# Shaping a minibinder for an Acinetobacter immunity protein

Our starting design is a helical minibinder of 92 residues, set against the NTF2 fold immunity protein domain-containing protein from Acinetobacter.

Target sequence, possibly one domain of the protein: MREDIEILLSFSNMVDRITNAEAIRQYKEQIITDFLESYYADMYEVEKLHIGDKFENADMDYIIDLKRKIFEKYWHNHESYYQPCSMGGDAHFDWEKASDIKLYEKGDDFQQLFLVSITYQGIFKHIKIYMIEYKDGKLGIQHEFFEVI

Starting design: MTEEDYLKLSDEEYRKEFRKVLKKFPFEDRFEILNIILAKGFTEKEIKAILAKLKAFVDKRKEIKEGKVKSSSKAEAEVRKEFRKFLKELKQ

Folding the sequences together gives this model.
């Protein structure tokens, strides 16, 4: 067996792993963006029940229950961070009002933790920051922060 | 598409097909699949073989939803069980 050929084949496999790792990182970032969009879409469908002139006659217990089920689907510790959301004339989860989406922090060796910022144009313009983690076989939001700008 | 079909794809076509197939799975499954590939360091050729098997699971689930298989809830559970077994085998 030619040892130089085995060394070159081993090196070629190592280069392939590095290249695949970069592609996998990019795929995970796309999954995180799609996950947030899916969360916003689910929440927005519930918001349609109480935004605008529908708020006055909205079934608040029903709406709160729907939002709790969505939190359970998308959040790790949904009971600790439950919020029935602002109830009024404005939507807080209209994905069409999200822009400037950036993933600017990567997690451990397997990229399991992501920090995502989005600019959201509601009645007020604000930045929302999400900490999203893949943990124990579940993808979920750990924290949401926001600041009016 | 079979494994042979995927092996013939250009890199651009392959990456497009991989994303397309992967999007048919729940978010958690997508992460688990990618984590296994990263941990094992599969070559692109090996990942194409994995893609063919993932597509087969997608096709099975589609057939069940379209009513081509009787007792759909039991069939869905069996496909899920086979999928979980496949991922276990990939890990080890």
């Amino acid at each position: 067996m030619r040892e130089d050929i085995e060394i070159l084949l081993s090196f070629s496999n190592m280069v392939d792993r590095i290249t695949n790792a970069e592609a996998i990182r990019q795929y995970k970032e796309q999954i995180i963006t799609d996950f947030l969009e899916s969360y916003y879409a689910d929440m927005y469908e519930v918001e349609k029940l109480h935004i605008g002139d529908k708020f006055e006659n909205a079934d608040m217990d029903y709406i709160i229950d729907l939002k709790r089920k969505i939190f359970e689907k998308y959040w790790h510790n949904h009971e600790s961070y439950y919020q029935p959301c602002s109830m009024g004339g404005d939507a807080h989860f209209d994905w069409e009002k999200a822009s400037d989406i950036k993933l600017y922090e990567k997690g451990d060796d397997f990229q399991q933790l992501f920090l995502v910022s989005i600019t959201y144009q509601g009645i007020f313009k604000h930045i929302k920051i999400y900490m999203i983690e893949y943990k124990d076989g579940k993808l979920g939001i750990q924290h949401e922060f926001f600041e009016v700008i | 598409m079979t494994e042979e079909d995927y092996l013939k794809l250009s890199d651009e076509e392959y990456r497009k097909e991989f994303r397309k197939v992967l999007k048919k799975f729940p978010f958690e499954d997508r992460f688990e699949i990618l984590n296994i590939i990263l941990a094992k360091g599969f070559t692109e050729k090996e990942i194409k073989a994995i893609l063919a098997k993932l597509k087969a699971f997608v096709d099975k689930r589609k057939e069940i939803k379209e009513g081509k298989v009787k007792s759909s809830s039991k069939a869905e559970a069996e496909v899920r069980k086979e999928f979980r077994k496949f991922l276990k085998e990939l890990k080890q």

The binder's third helix forms most of the interface. Its F27 lies against target D34, F35 and S38, its F31 sits among target I31, I32, F114, Y134 and L139, and its L34, I37 and L38 gather around target I24. From the second helix, F18 and R19 rest on target Y27.

All structures and binding effects here are computed predictions, and experiments might disagree. Each mutant is made from the best design so far, and its substitutions are kept only if it does better. Residues belong to the binder unless marked as the target's.

## 1. F18N, L22F, K23Y

Problem: In helix 2, F18 rests on target Y27, while L22 and K23 graze target I31 and D34. What do F18N, L22F and K23Y do?

Solution: They are predicted to impair binding severely. No reliable complex emerges, so lost aromatic packing and added bulk both remain possible causes.

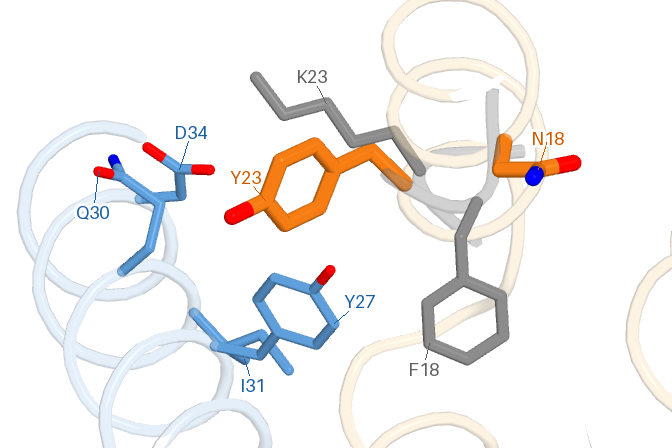
F18N and K23Y overlaid on the earlier pose, with old side chains gray, new ones orange, and target Y27, I31 and D34 blue. Only one of the repeated predictions is pictured each time, with dashes for its possible hydrogen bonds; only those that persist from model to model count as bonds in the text.

## 2. R19M, L34V, F42N

Problem: R19 touches target Y27, L34 spans target I24, Y27 and K28, and loop residue F42 hydrogen-bonds through its backbone to target N20. How do R19M, L34V and F42N fare?

Solution: The mutant is predicted to be deleterious. M19 touches target Y27 and Q30, and N42 keeps the backbone bond, but the shorter V34 no longer reaches target Y27. Elsewhere, N35 loses its hydrogen bond to target K28, and E28 leaves target Y134. These losses may outweigh gains such as a salt bridge from K23 to target D34.

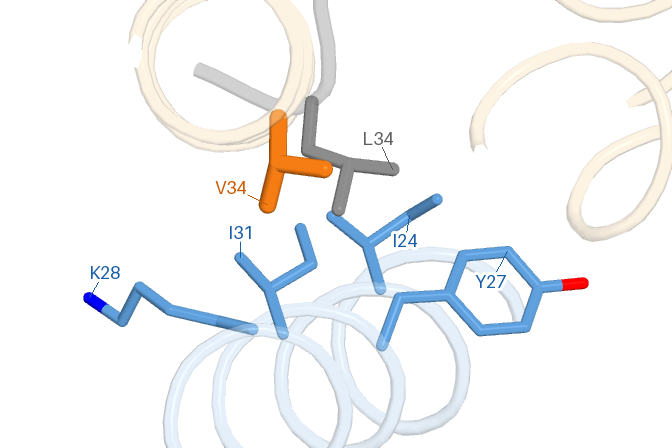
L34V beside target I24, Y27 and K28.

## 3. R19M, F31A, G41K

Problem: R19 leans on target Y27, F31 fills the hydrophobic patch around target I32, and loop residue G41 skims target R17. What follows from R19M, F31A and G41K?

Solution: Predicted binding is greatly impaired, and the binder cannot be placed with confidence. Alanine probably leaves the ring's space empty, though the other substitutions may contribute.

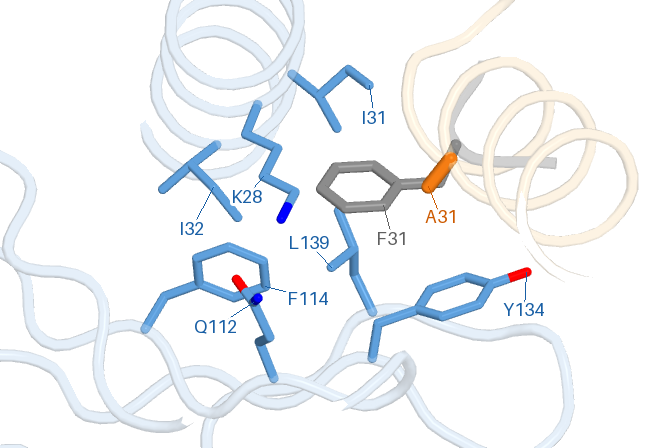
F31A among target I31, I32, F114, Y134 and L139.

## 4. R19S, L22F, F42M

Problem: Consider R19S, L22F and F42M. The old residues respectively lie against target Y27, brush target I31 and bond through the backbone to target N20. Is this a good trade?

Solution: It is predicted to be strongly deleterious. F22 now presses on target I31 and M42 retains the backbone bond, but S19 hardly reaches target Y27. Arginine's long chain may be useful cover for that ring, although these modest changes do not fully explain so large a drop.

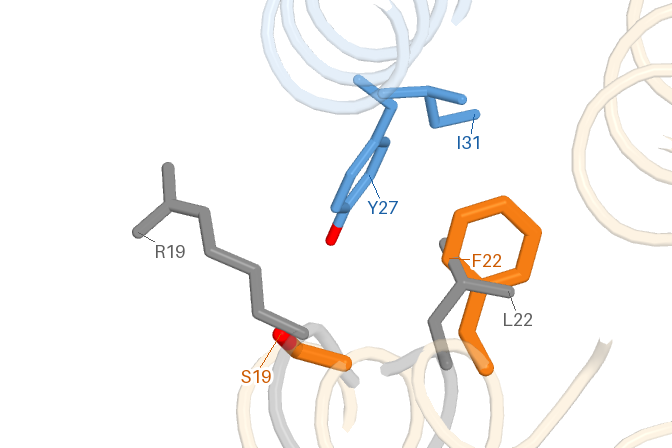
R19S and L22F with target Y27 and I31.

## 5. F18I, F27R, K40E

Problem: F18 meets target Y27, F27 meets target D34, F35 and S38, and K40 in helix 3 has no steady partner. What should we expect of F18I, F27R and K40E?

Solution: A large impairment of binding is predicted, with no dependable bound structure. Arginine could in principle pair with target D34, but may be a poor replacement for a ring against target F35.

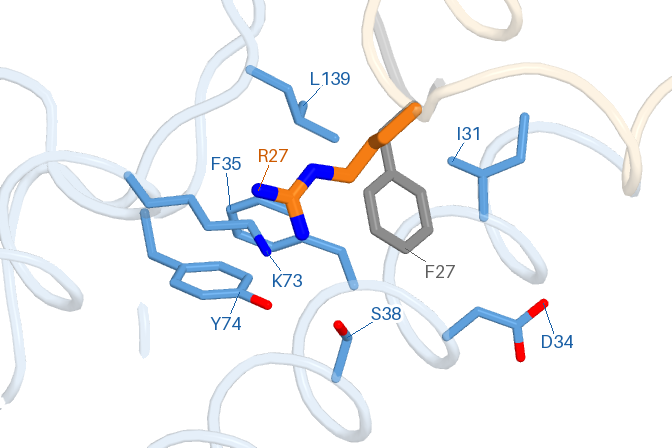
F27R overlaid on the earlier pose, near target D34, F35 and S38.

## 6. F18M, F27L, K40W

Problem: F18M and F27L replace the rings on target Y27 and F35 with other nonpolar groups, while K40W changes a residue with no lasting contact. Is hydrophobic character enough?

Solution: This combination is predicted to be strongly deleterious. Its placement is uncertain, so we can only suspect that side-chain shape matters too.

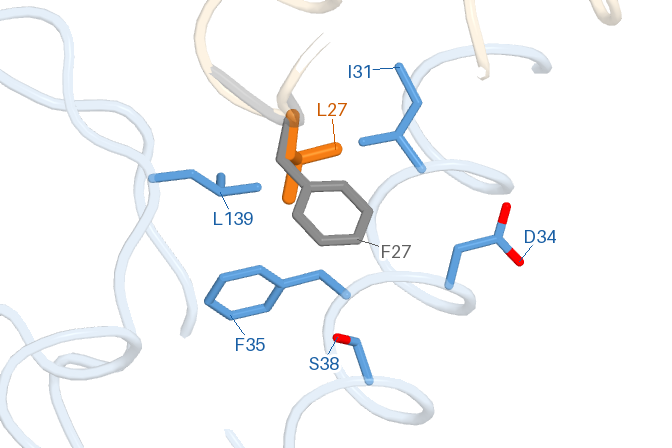
F27L overlaid on the earlier pose, beside target I31, D34 and F35.

## 7. K23L, E28N, I37V

Problem: K23 grazes target D34, and I37 touches target I24. In helix 3, E28 lies along target Y134, K138 and L139, hydrogen-bonding to the last one's backbone. What about K23L, E28N and I37V?

Solution: They are predicted to impair binding. L23 and V37 keep the same partners, and Y14 gains a hydrogen bond to target N20. N28 preserves the backbone bond but now packs against target G137 and K138. Losing the negative charge near that lysine may be part of the cost.

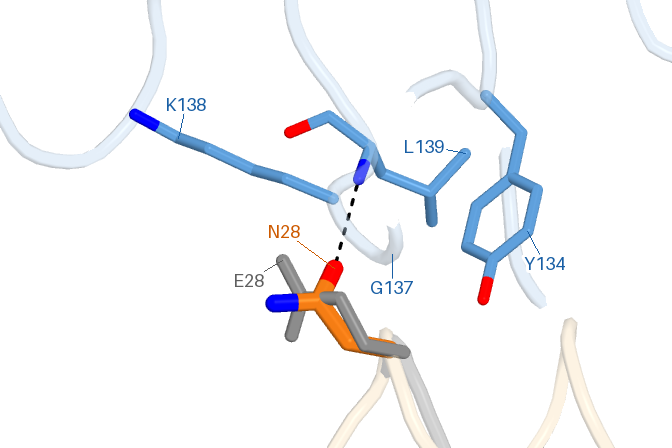
E28N with target Y134, G137, K138 and L139.

## 8. R19K, K23R, L34M

Problem: R19 and L34 share target Y27, and K23 lightly touches target D34. R19K, K23R and L34M each keep their chemical class. Does the interface notice?

Solution: The predicted effect is severely deleterious, and no trustworthy contacts are available to explain it. Conservative substitutions still change shape and flexibility. The starting design remains the best design so far.

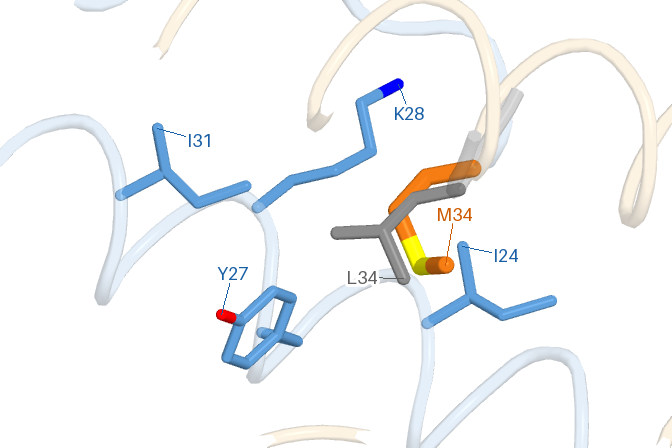
L34M beside target I24, Y27 and K28.

## 9. F27V, L38Q, T43A

Problem: F27 sits on target F35, L38 contacts target A21, I24 and F110, and loop residue T43 brushes target N13 and N20. Where do F27V, L38Q and T43A take us?

Solution: The mutant is predicted to impair binding greatly and has no convincing docked arrangement. Valine is small and a poor helix former, which makes it a suspect, but its effect is not isolated.

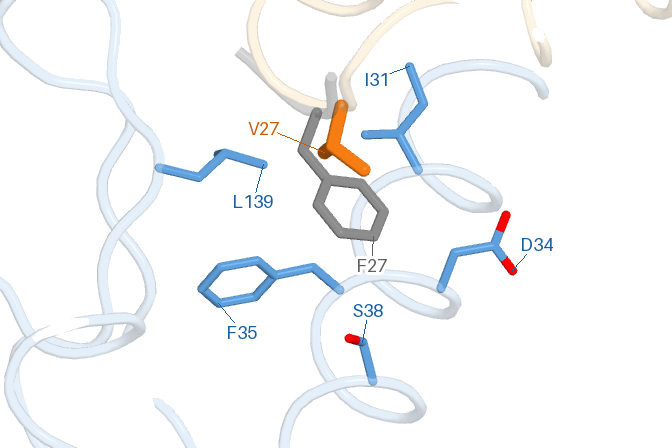
F27V near target D34, F35 and S38.

## 10. F18M, F27L, E28D

Problem: F18M and F27L again replace the rings on target Y27 and F35. This time E28D joins them, shortening the acid bonded to target L139. What happens?

Solution: This too is predicted to be strongly deleterious, with the binder's position unresolved. The pair shared with mutant 6 is the likeliest cause.

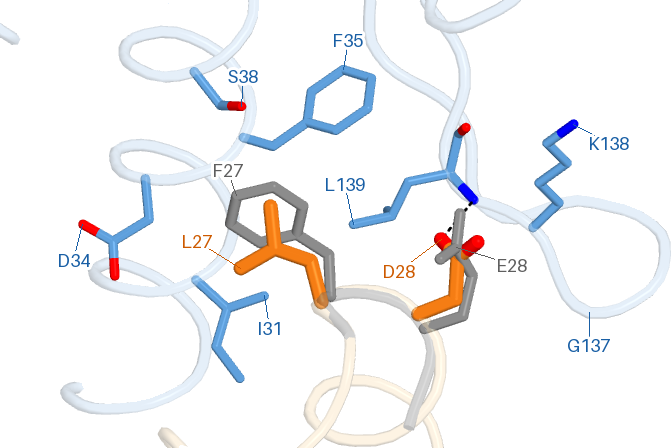
F27L and E28D with target F35, K138 and L139.

## 11. D5E, F27E, E28P

Problem: D5 in helix 1 makes no steady contact, whereas F27 and E28 engage target F35 and L139. How do D5E, F27E and E28P perform?

Solution: Modelled binding is severely impaired, and no credible complex forms. Glutamate at position 27 may repel target D34, while proline lacks a side-chain group to bond with the target backbone.

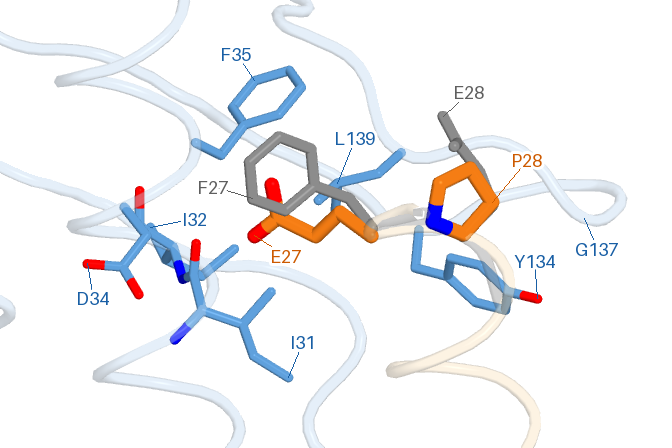
F27E and E28P overlaid on the earlier pose, near target D34, F35 and L139.

## 12. R19M, R30L, G41D

Problem: R19 covers target Y27, R30 in helix 3 rests on target I31, and G41 skims target R17. What comes of making the binder more negative with R19M, R30L and G41D?

Solution: The change is predicted to be highly deleterious. Without a reliable structure, we cannot separate charge from altered packing or the loss of glycine's flexibility in the loop.

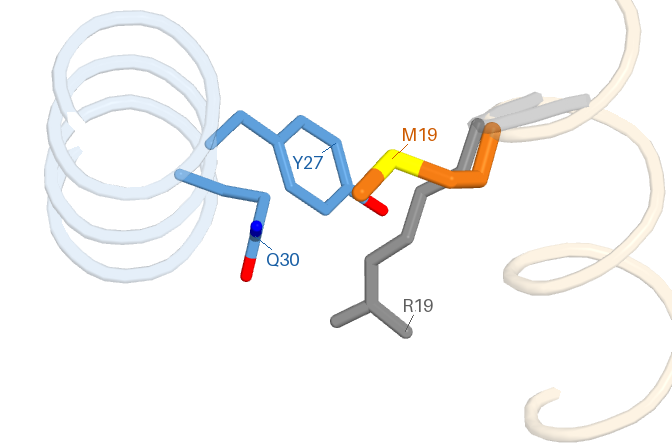
R19M overlaid on the earlier pose, beside target Y27 and Q30.

## 13. F18H, F27W, R30A

Problem: F18, F27 and R30 contact target Y27, F35 and I31, respectively. Can the different rings of F18H and F27W serve, alongside R30A?

Solution: Together they are predicted to impair binding sharply, leaving the bound geometry uncertain. Histidine is more polar, tryptophan is bulkier and alanine offers little to pack with, and any of these could matter.

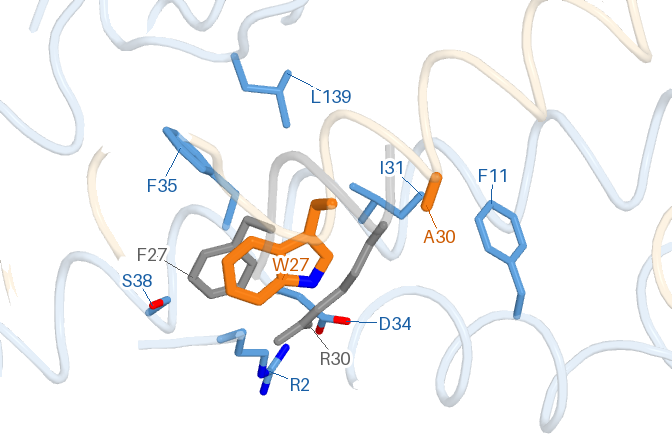
F27W and R30A with target I31, D34 and F35.

## 14. F27M, E28D, L38I

Problem: Along helix 3, F27 meets target F35, E28 meets target L139, and L38 meets target F110. What is the effect of F27M, E28D and L38I?

Solution: It is predicted to be strongly deleterious, and the binder finds no well-defined position. Flexible methionine may be a poor stand-in for a flat ring. We still hold the starting design.

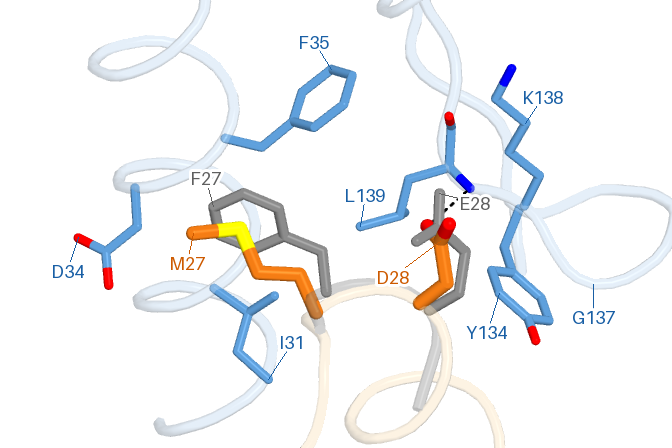
F27M and E28D near target F35, Y134 and L139.

## 15. L22M, F31Y, L38Q

Problem: L22 grazes target I31, F31 occupies the hydrophobic patch, and L38 touches target A21, I24 and F110. What happens when L22M accompanies two polar additions, F31Y and L38Q?

Solution: The mutant is predicted to improve binding and becomes the best design so far. Y31 keeps the ring's packing, except with target F114, and hydrogen-bonds to the backbone of target Q111. Q38 stays against target I24 and F110 while bonding to target K28, Q111 and the D109 backbone. M22 has no steady contact, so the new hydrogen bonds are a plausible explanation, though no substitution is tested alone.

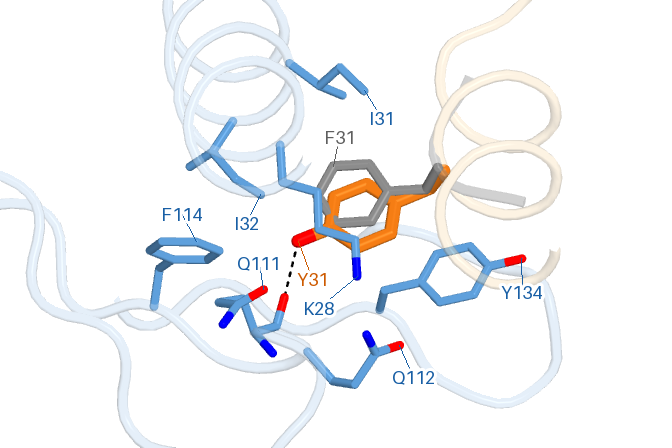
F31Y among target K28, I32, Q111 and Y134.

## 16. F27Y, E28D, Q38L

Problem: In the new design, F27 contacts target I31, D34, F35 and S38, E28 bonds to target L139, and Q38 bonds to target K28, D109 and Q111. What do F27Y, E28D and the reversion Q38L bring?

Solution: They are predicted to be severely deleterious and are discarded. No dependable complex is found. Leucine cannot make glutamine's hydrogen bonds, and position 27 may lack room for a hydroxyl.

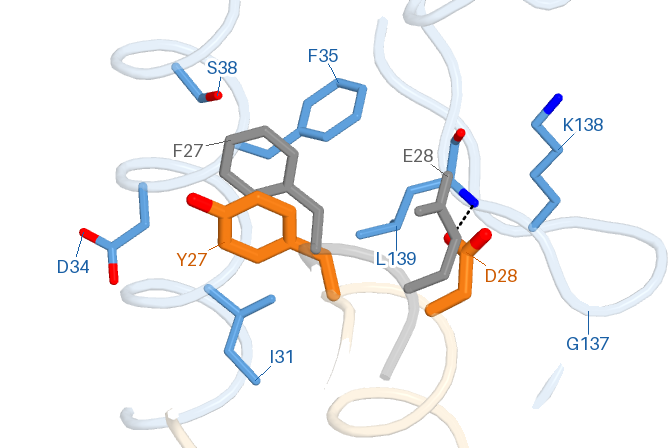
F27Y and E28D beside target D34, F35, K138 and L139.

## 17. R30E, E32K, L34Y

Problem: In helix 3, R30 rests on target I31, E32 brushes target Y134, and L34 fits against target I24, Y27 and K28. How do two charge reversals, R30E and E32K, fare with L34Y?

Solution: Binding is predicted to be greatly impaired, with no clear placement, so we keep mutant 15. Tyrosine may crowd leucine's site, and E30 may be repelled by target D34.

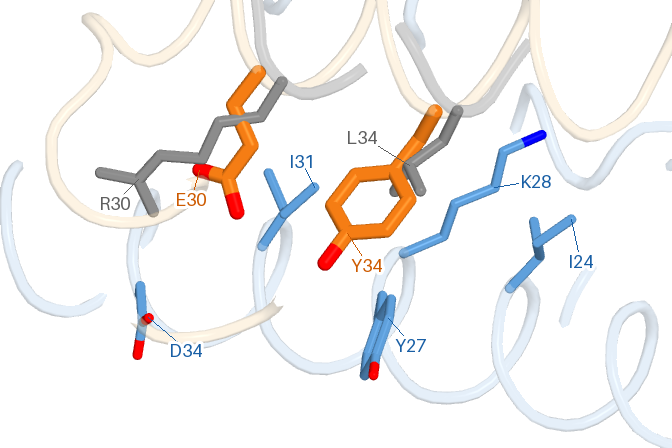
R30E and L34Y overlaid on the earlier pose, with target I24, Y27, I31 and D34.

## 18. E28D, Q38F, E44D

Problem: E28 lies along target Y134, K138 and L139, Q38 bonds to target K28, D109 and Q111, and E44 in helix 4 sits near the like-charged target D16. What results from E28D, Q38F and E44D?

Solution: The combination is predicted to be beneficial, and all three are kept. D28 retains contact with target K138 and the bond to the target L139 backbone. F38 gives up the hydrogen bonds and lies against target A21, I24 and F110. D44 remains near target D16 but gains a hydrogen bond to target N20. Aromatic packing and this new bond may together outweigh the losses.

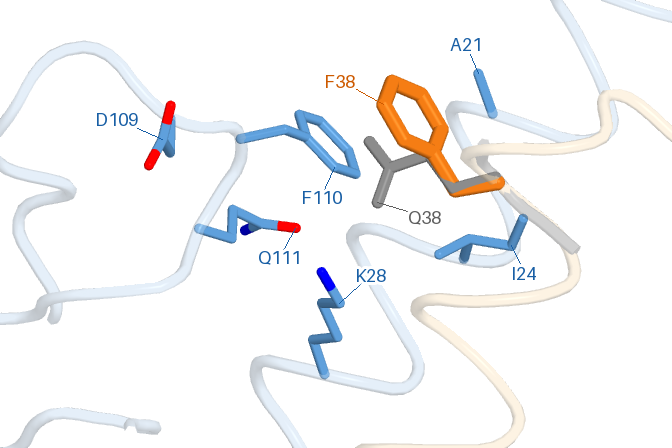
Q38F with target A21, I24 and F110.

## What the target wants

Mutant 18 is the best design overall. It carries L22M, E28D, F31Y, L38F and E44D relative to the start, and is predicted to improve binding greatly over it, with a confidently modelled interface.

Final design: MTEEDYLKLSDEEYRKEFRKVMKKFPFDDRYEILNIIFAKGFTDKEIKAILAKLKAFVDKRKEIKEGKVKSSSKAEAEVRKEFRKFLKELKQ

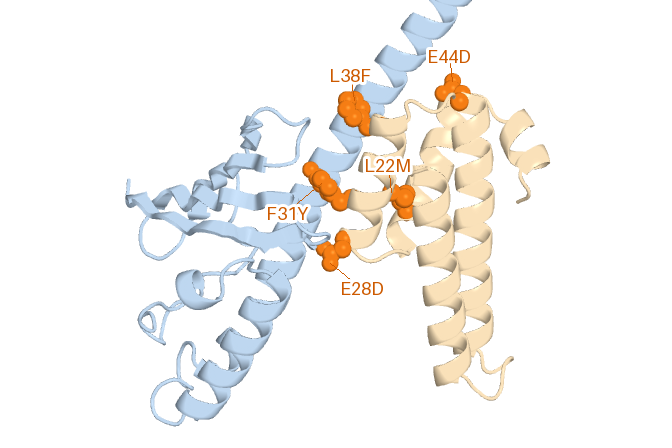
The final complex, with the target pale blue, the binder pale orange and side chains that differ from the start as orange spheres.

The predictions favor an interface carried by helix 3. Position 31 suits a ring against target I31, I32 and Y134, with tyrosine also reaching the target Q111 backbone. Position 38 accepts hydrogen-bonding glutamine or, in the best design, phenylalanine against target I24 and F110. Either acid serves at position 28 beside target K138 and L139, and aspartate at position 44 can bond to target N20.

They also favor retaining F27 against target F35, R30 on target I31, L34 and I37 around target I24, and F18 and R19 over target Y27. Every mutant that replaces F27 does far worse, even with another ring. Replacing these residues, or cutting position 31 down to alanine, is best avoided, with the caution that each substitution is judged here in the company of two others.